The target is a WYL domain-containing protein from Betaproteobacteria.

Target sequence: MQVIKEAIKNKQTLMICYKGLPRIIEAHVYGANSAGQEFVRGYQIGGASCTDEVGWKLLDVRKIQAVTIIPDQHFAKPRQGYVRNDPAITTVYAQV

Starting minibinder sequence: GDEMNEVDDALLNPAQRTKQGIRRIKTQIRNMIKDAKENGPSKRSLSIIAAYIPVILQLIQKTIDDAKEFIEELNQ

A model of the two together, with the target as the first chain:
């Protein structure tokens, strides 16, 4: 998960394959819930999805199959709707 | 794309999801290369194509790792 932490710190856009779907995501928070399950809160800007292709997603780290930083793709500021005290992520390892 | 086959992917096990991911990435790379040949590449499209390569390689490596675990289980 070091790649995700780096992308969050630098506001770099990620390509993530999650549950068999390649996604282009702006990761905003990486951390764990009270049970120690790890999640990524990100805003999907492109790629496939089971529901809506664009919008906020909560990704279970165990279901992330592949991840890389998209070269020279950054987001300038957090997306609207970003909540720094995400109730799903009680222990923060990295955040925008 | 054809959503009928995509609807059934919610029932896929982890190995089938990895294969689906590989197939979808291959299709996207082909489509983006075709578009770049017809309409000219852009910096953004080349960056996205470049990102697909390490992603598909990670999926292939995961398939290899799963096969190695299966073989190890057979040798017990």
């Amino acid at each position: 998960m070091q790649v995700i932490k780096e992308a969050i710190k630098n506001k770099q856009t990620l390509m993530i394959c999650y549950k068999g779907l390649p996604r282009i995501i702006e990761a905003h928070v990486y951390g764990a819930n009270s049970a120690g399950q790890e999640f990524v809160r990100g805003y999907q800007i492109g790629g496939a999805s089971c529901t809506d292709e664009v919008g906020w997603k909560l990704l279970d780290v165990r279901k992330i199959q592949a991840v890389t930083i998209i070269p020279d793709q950054h987001f300038a500021k957090p997306r609207q709707g970003y909540v720094r005290n995400d109730p799903a992520i009680t222990t923060v390892y990295a955040q925008v | 794309g054809d959503e009928m086959n995509e609807v059934d992917d919610a029932l896929l096990n982890p190995a089938q999801r990895t294969k689906q991911g590989i197939r979808r990435i291959k299709t996207q790379i082909r489509n983006m290369i075709k578009d770049a040949k017809e309409n000219g590449p852009s910096k953004r499209s080349l960056s996205i194509i470049a990102a697909y390569i390490p992603v598909i390689l990670q999926l292939i490596q995961k398939t290899i790792d799963d096969a190695k675990e299966f073989i190890e289980e057979l040798n017990q």

However plausible they look, the structures and binding effects described here are all computed predictions, not measurements.

Trial 1 makes p.Gln28Asn in the binder's first helix, where glutamine has no lasting contact with the target. The modelled interaction gets stronger, and this design becomes the reference, the best so far and the base for further edits. Asn28 just grazes target Pro22, while binder Arg24 lets go of target Leu21. A shorter amide may fit more easily here, but the contacts don't really explain the gain.

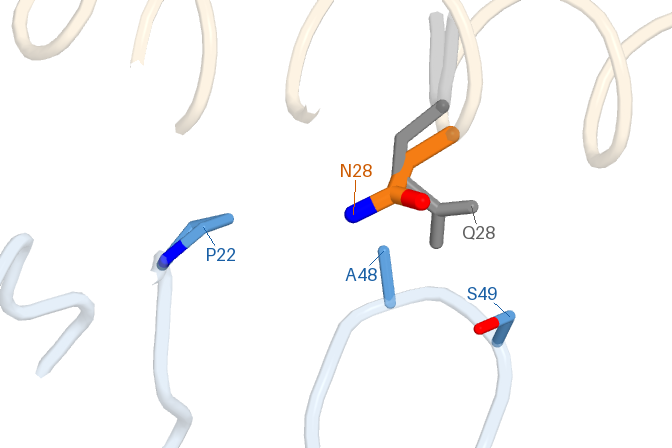
The p.Gln28Asn edit, with the old side chain in gray, the new one in orange, and target Pro22, Ala48 and Ser49 in blue. Each close-up shows one of several predicted models, with close polar atoms joined by dashes; some don't hold up in repeat predictions, and the text doesn't count them.

Trial 2 combines p.Asp2Ile, p.Gln20Met and p.Ile48Gly. Asp2, in the binder's opening loop, brushes target Arg41 and Trp56 through Leu58. Gln20, in the first helix, skims target Lys19 through Leu21, and Ile48, in the second, rests against target Ile24. The modelled interaction gets much weaker. No reliable pose emerges, so there are no new contacts to read. Glycine is a reasonable suspect, since it removes a hydrophobic side chain and tends to loosen helices.

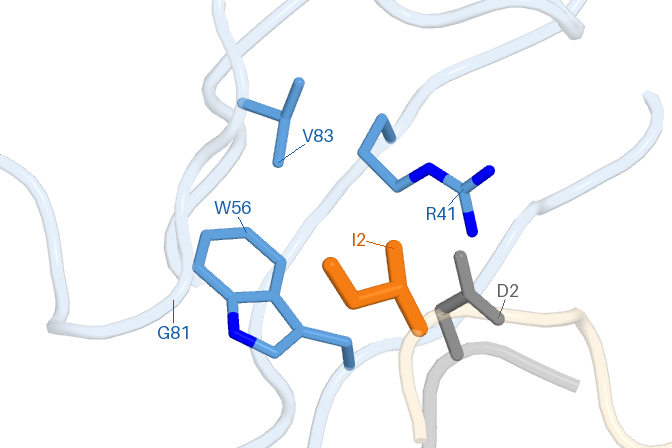
The p.Asp2Ile edit, with target Arg41, Trp56, Gly81 and Val83.

Trial 3 brings p.Asp2Glu, p.Glu6Tyr and p.Pro54Ser. In the loop, Asp2 has those same faint contacts and Glu6 has no regular partner, while second-helix Pro54 sits on target Thr68. The result is a much stronger modelled interaction, and all three edits enter the reference. Glu2 stays peripheral, Tyr6 lies against target Leu21 and Cys50, and Ser54 adds a hydrogen bond to the Thr68 contact. Binder Gln20 also bonds to the backbone of target Gly20. Proline interrupts a helix's backbone hydrogen bonds, so removing it may help, though this trial cannot separate the edits.

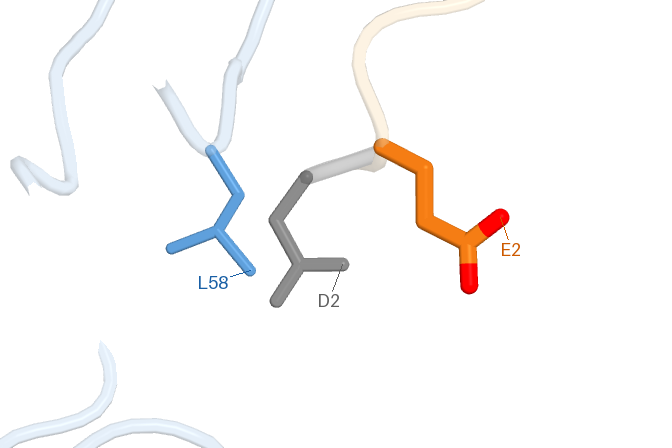
The p.Asp2Glu edit near target Leu58, with the old binder overlaid on the new pose.

Trial 4 tries p.Asn5Leu, p.Tyr6Glu and p.Ser54Asn. Loop residue Asn5 has no settled contact, Tyr6 touches target Leu21 and Cys50, and Ser54 bonds to target Thr68. The modelled interaction holds about steady, so the reference stays. Leu5 finds no partner, but Glu6 makes a salt bridge with target Arg23 and hydrogen bonds to target Lys19 and Ser49. Asn54 touches Thr68 without the hydrogen bond, and binder Gln20 loses its bond too. Either gains offset losses, or neither the tyrosine nor the serine is essential.

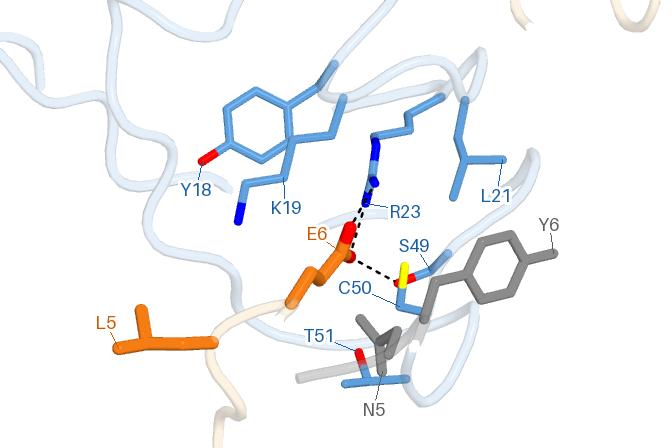
The p.Tyr6Glu and p.Asn5Leu edits, with target Lys19, Leu21, Arg23, Ser49 and Cys50.

In trial 5, the edits are p.Glu3Asp, p.Tyr6Pro and p.Asn28Phe. Loop residue Glu3 pairs with target Arg23, Tyr6 meets target Leu21 and Cys50, and Asn28 grazes target Pro22. The modelled interaction weakens sharply. Asp3 switches to target Arg41, Pro6 disengages, and Phe28 presses on target Met15, Pro22 and Gly47. The binder shifts, losing contacts made by its Arg17, Thr18 and Gln20. The ring may be too bulky for this spot, or proline may constrain the loop badly.

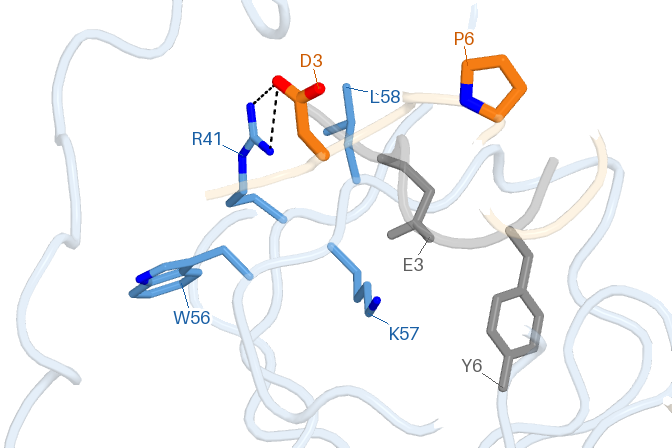
The p.Glu3Asp and p.Tyr6Pro edits, with target Arg41, Trp56, Lys57 and Leu58.

Trial 6 makes p.Asp9Trp, p.Arg44Thr and p.Ser47Val. Asp9, in the loop, forms a salt bridge with target Lys19. On the second helix, Arg44 hydrogen-bonds to target Gln73, and Ser47 to the backbone of target Pro71. Together, the edits leave the modelled interaction far weaker. Trp9 leans on target Lys19 and Lys63, Thr44 hardly reaches Gln73, and Val47 touches Pro71 and Gln73. All three polar links are gone, and simple contact probably cannot replace them.

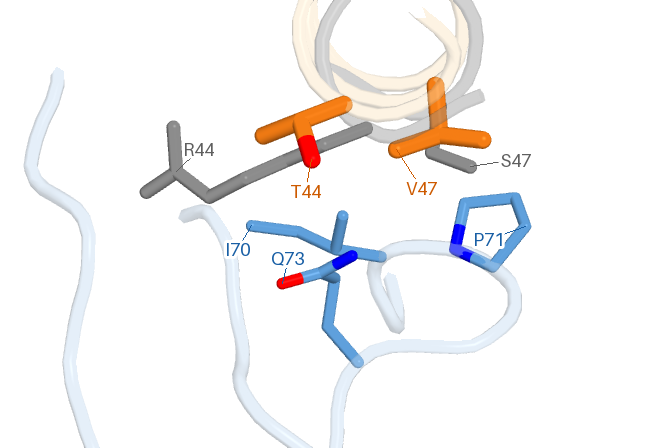
The p.Ser47Val and p.Arg44Thr edits, with target Ile70, Pro71 and Gln73.

Trial 7 groups p.Glu2Leu, p.Glu3Gln and p.Thr18Tyr. Glu2 skims target Trp56 through Leu58, Glu3 pairs with target Arg23, and first-helix Thr18 hydrogen-bonds to target Gln65. The modelled interaction gets weaker. Neither Leu2 nor Gln3 holds on to the target, and Tyr18 meets Gln65 without a hydrogen bond. Binder Arg17 and Gln20 lose contacts too, so the cost may be spread over several small losses.

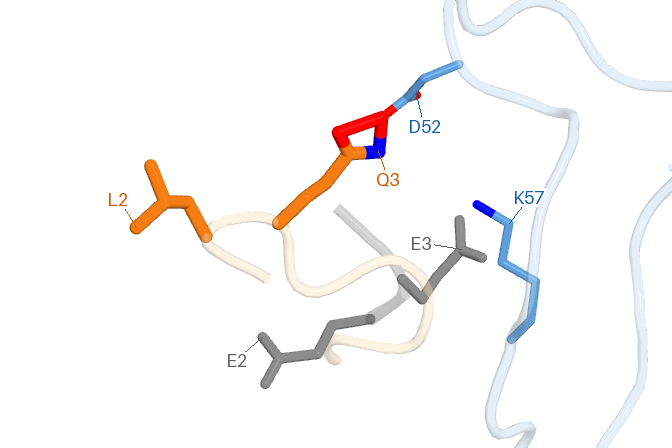
The p.Glu3Gln and p.Glu2Leu edits, with target Asp52 and Lys57.

Trial 8 introduces p.Met4Ala and p.Asn13Thr in the loop and p.Asn31Phe in the first helix. None of the old residues touches the target consistently. The modelled interaction strengthens, making this the new reference. Ala4 and Thr13 remain unengaged, but Phe31 settles against target Leu21, Pro22 and Ala48. As the pose shifts, binder Tyr6 reaches target Lys19 and Lys63 and binder Arg24 meets target Gly20, while the binder's Arg17, Thr18 and Gln20 give up contacts. Covering a nonpolar patch with a ring is the likeliest benefit, although that edit is not tested alone.

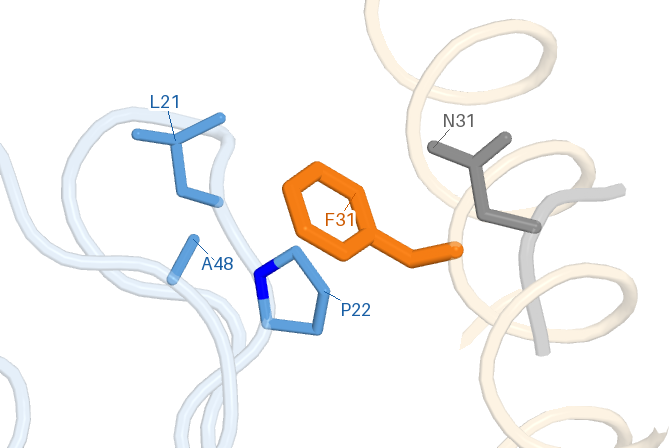
The p.Asn31Phe edit, with target Leu21, Pro22 and Ala48.

Trial 9, p.Tyr6Phe, takes the hydroxyl off the ring lying against target Lys19 and Lys63. There is little change in the modelled interaction, and the edit is not kept. Phe6 moves to target Gly20, while binder Arg24 and Leu59 pick up target Cys17 and Ala66, respectively. The loop seems to have several comparable resting places.

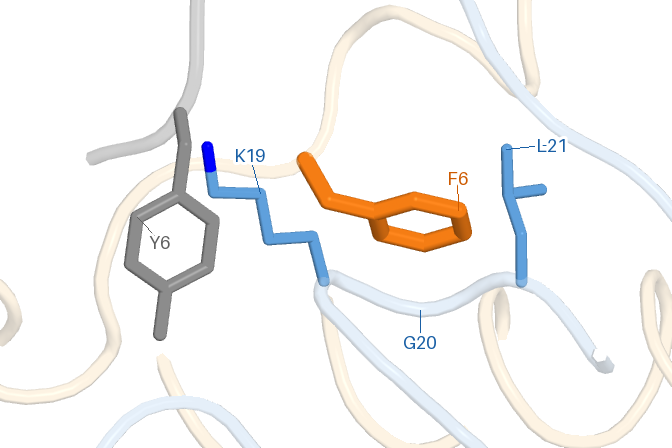
The p.Tyr6Phe edit, with target Lys19, Gly20 and Leu21.

Trial 10 makes p.Val55Phe in the second helix, where valine nestles against target Met15 and Ala66. This one edit makes the modelled interaction much weaker. Phe55 keeps both partners and adds target Ile16, Cys17, Pro22 and Thr68. Touching more need not mean fitting better: the ring probably crowds a space that suits valine.

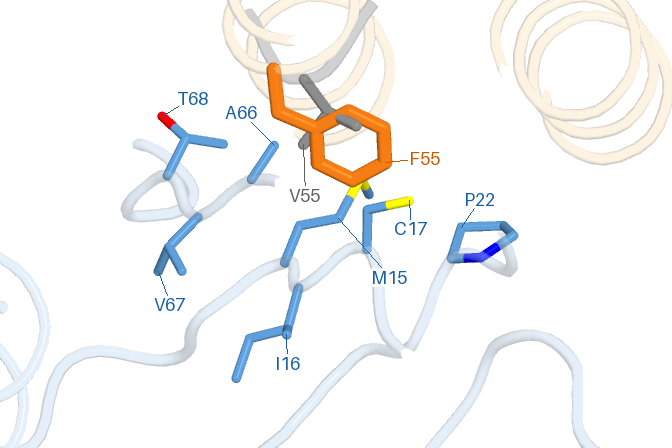
The p.Val55Phe edit, with target Met15, Ile16, Cys17, Pro22, Ala66 and Thr68.

Trial 11 reverses a charge with p.Glu3Lys, at a loop position that now only brushes target Lys19. The modelled interaction is about the same, and the reference stands. Lys3 makes glancing contact with target Lys19 and Cys50, probably too loosely for its charge to matter.

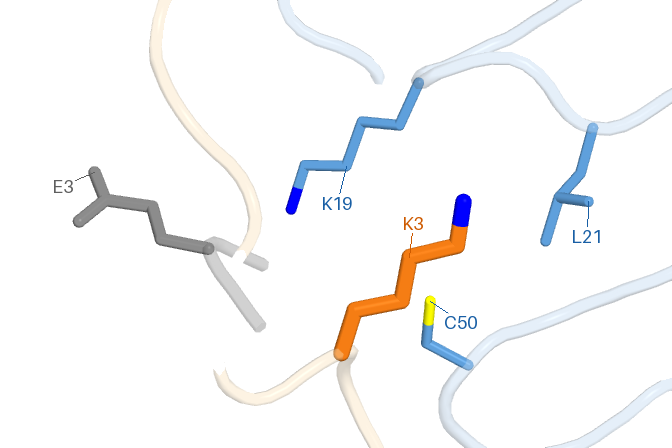
The p.Glu3Lys edit, with target Lys19, Leu21 and Cys50.

Trial 12 combines p.Glu2Leu, p.Tyr6Ala and p.Ala51Arg. Glu2 now has no regular partner, Tyr6 rests on target Lys19 and Lys63, and second-helix Ala51 tucks against target Met15 and Ile70. A much weaker modelled interaction follows. Leu2 grazes target Trp56, Ala6 meets target Cys50, and Arg51 keeps Ile70 but loses Met15. The pose shifts, and binder Ser47 no longer sits snugly on target Pro71. A long, charged side chain in a small hydrophobic site is a plausible cause, though the loop edits may contribute.

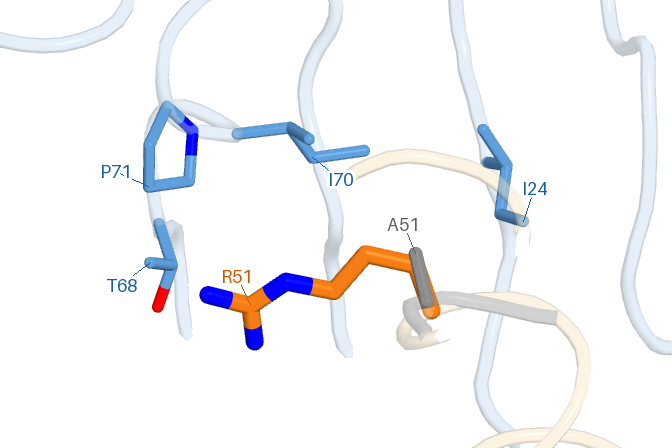
The p.Ala51Arg edit, with target Ile24, Thr68, Ile70 and Pro71.

Trial 13 tries p.Glu2Gln, p.Phe31Leu and p.Leu59Phe. Glu2 is unengaged, Phe31 covers target Leu21, Pro22 and Ala48, and second-helix Leu59 touches target Cys17 and Gln65. The modelled interaction comes out weaker. Gln2 skims Leu21, Leu31 retains only Pro22, and Phe59 adds target Ala66. In the shifted pose, binder Arg24 loses its contact with target Gly20, and binder Asn28 loses a hydrogen bond to that residue's backbone. Less coverage at position 31, more bulk at 59, or both could be responsible.

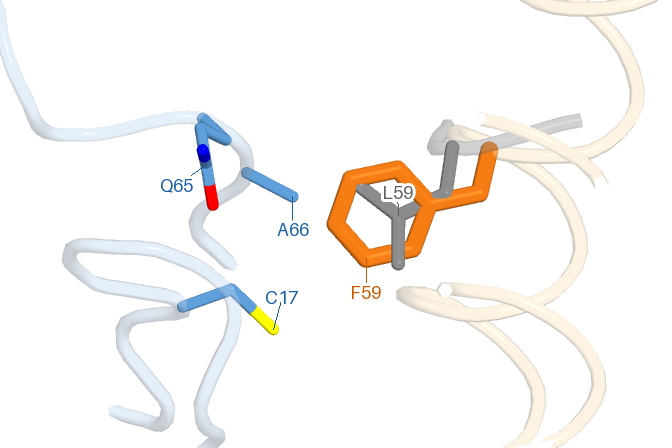
The p.Leu59Phe edit, with target Cys17, Gln65 and Ala66.

Trial 14, p.Gln58Asn, shortens a second-helix side chain that lies on target Ala66 and hydrogen-bonds to the backbone of target Val67. The modelled interaction weakens. Asn58 still touches Ala66, but the bond is gone, most likely because the amide no longer reaches.

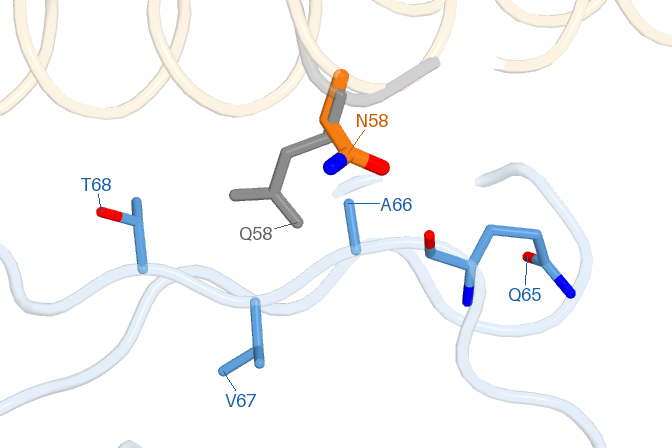
The p.Gln58Asn edit, with target Gln65, Ala66, Val67 and Thr68.

Trial 15 brings p.Glu2Asp, p.Asp8Glu and p.Arg44Tyr. Neither loop residue has a lasting contact, and Arg44 now only grazes target Gln73. The modelled interaction hardly moves, so none of the edits is kept. Asp2 stays free, Glu8 forms a salt bridge with target Arg62, Tyr44 rests on Gln73, and binder Ile48 meets target Ile70. These additions may be too exposed to water to count for much.

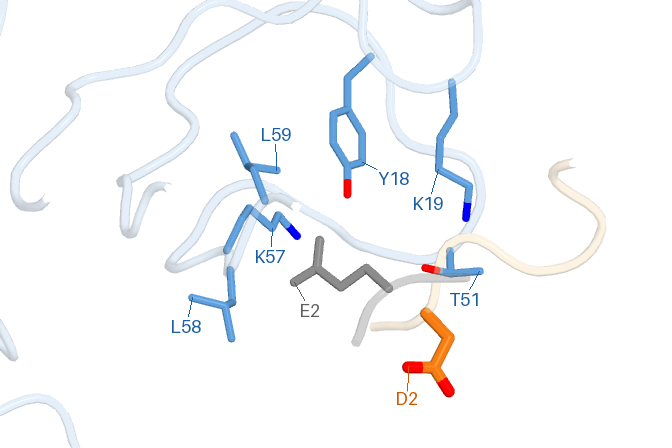
The p.Glu2Asp edit, with target Tyr18, Lys19, Thr51, Lys57, Leu58 and Leu59.

Trial 16 makes p.Glu2Asp alone, returning an unengaged loop residue to its starting identity. The modelled interaction is essentially unchanged, and the reference stays. Asp2 now forms salt bridges with target Lys19 and Arg23. It made neither in trial 15, which suggests a mobile loop whose charge pairs come and go.

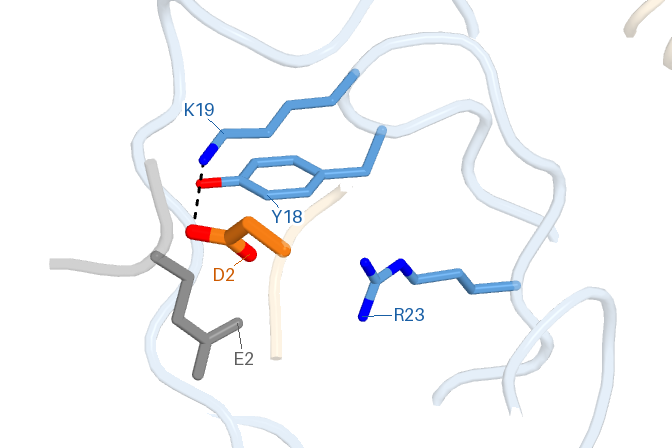
The p.Glu2Asp edit, with target Tyr18, Lys19 and Arg23.

The best design overall is the reference from trial 8, carrying p.Asp2Glu, p.Met4Ala, p.Glu6Tyr, p.Asn13Thr, p.Gln28Asn, p.Asn31Phe and p.Pro54Ser. Its modelled interaction is much stronger than the starting design's, and its interface is predicted with confidence.

Final sequence: GEEANYVDDALLTPAQRTKQGIRRIKTNIRFMIKDAKENGPSKRSLSIIAAYISVILQLIQKTIDDAKEFIEELNQ

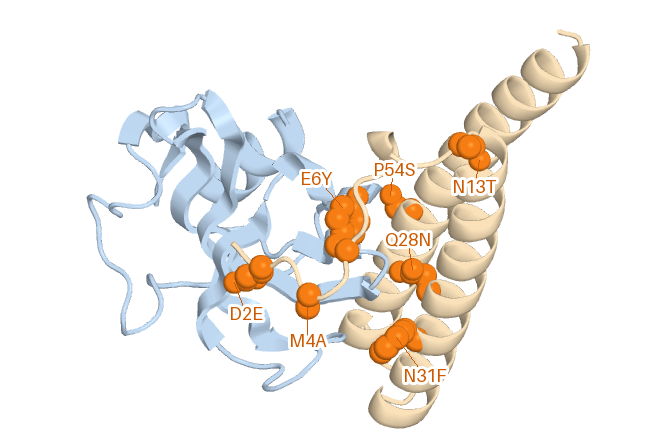
The final complex, with the target in pale blue, the binder in pale orange and side chains that differ from the start as orange spheres.

Against this target, the predictions favor a second helix fitted closely to the strands bearing target Met15, Cys17 and Gln65 through Thr68. On the binder, that means small Ala51, compact Val55, and the larger Tyr52 and Leu59 for nonpolar contact. Binder Ser47 and Gln58 supply hydrogen bonds to the target backbone, with glutamine's full length preferred at 58. Position 54 does well with a small polar residue, perhaps mainly because it replaces proline. On the first helix, the predictions favor a short amide at 28 and an aromatic ring at 31 over target Leu21, Pro22 and Ala48, with binder Arg24 resting on target Gly20 and Gln65.

The predictions argue most directly against a bulky ring at binder position 55 and a shortened amide at 58. Combined edits also caution against arginine at 51, glycine at 48, phenylalanine at 28 and removing several polar links at once. New salt bridges from the opening loop bring no clear predicted gain, so the fit of the two helices deserves attention first.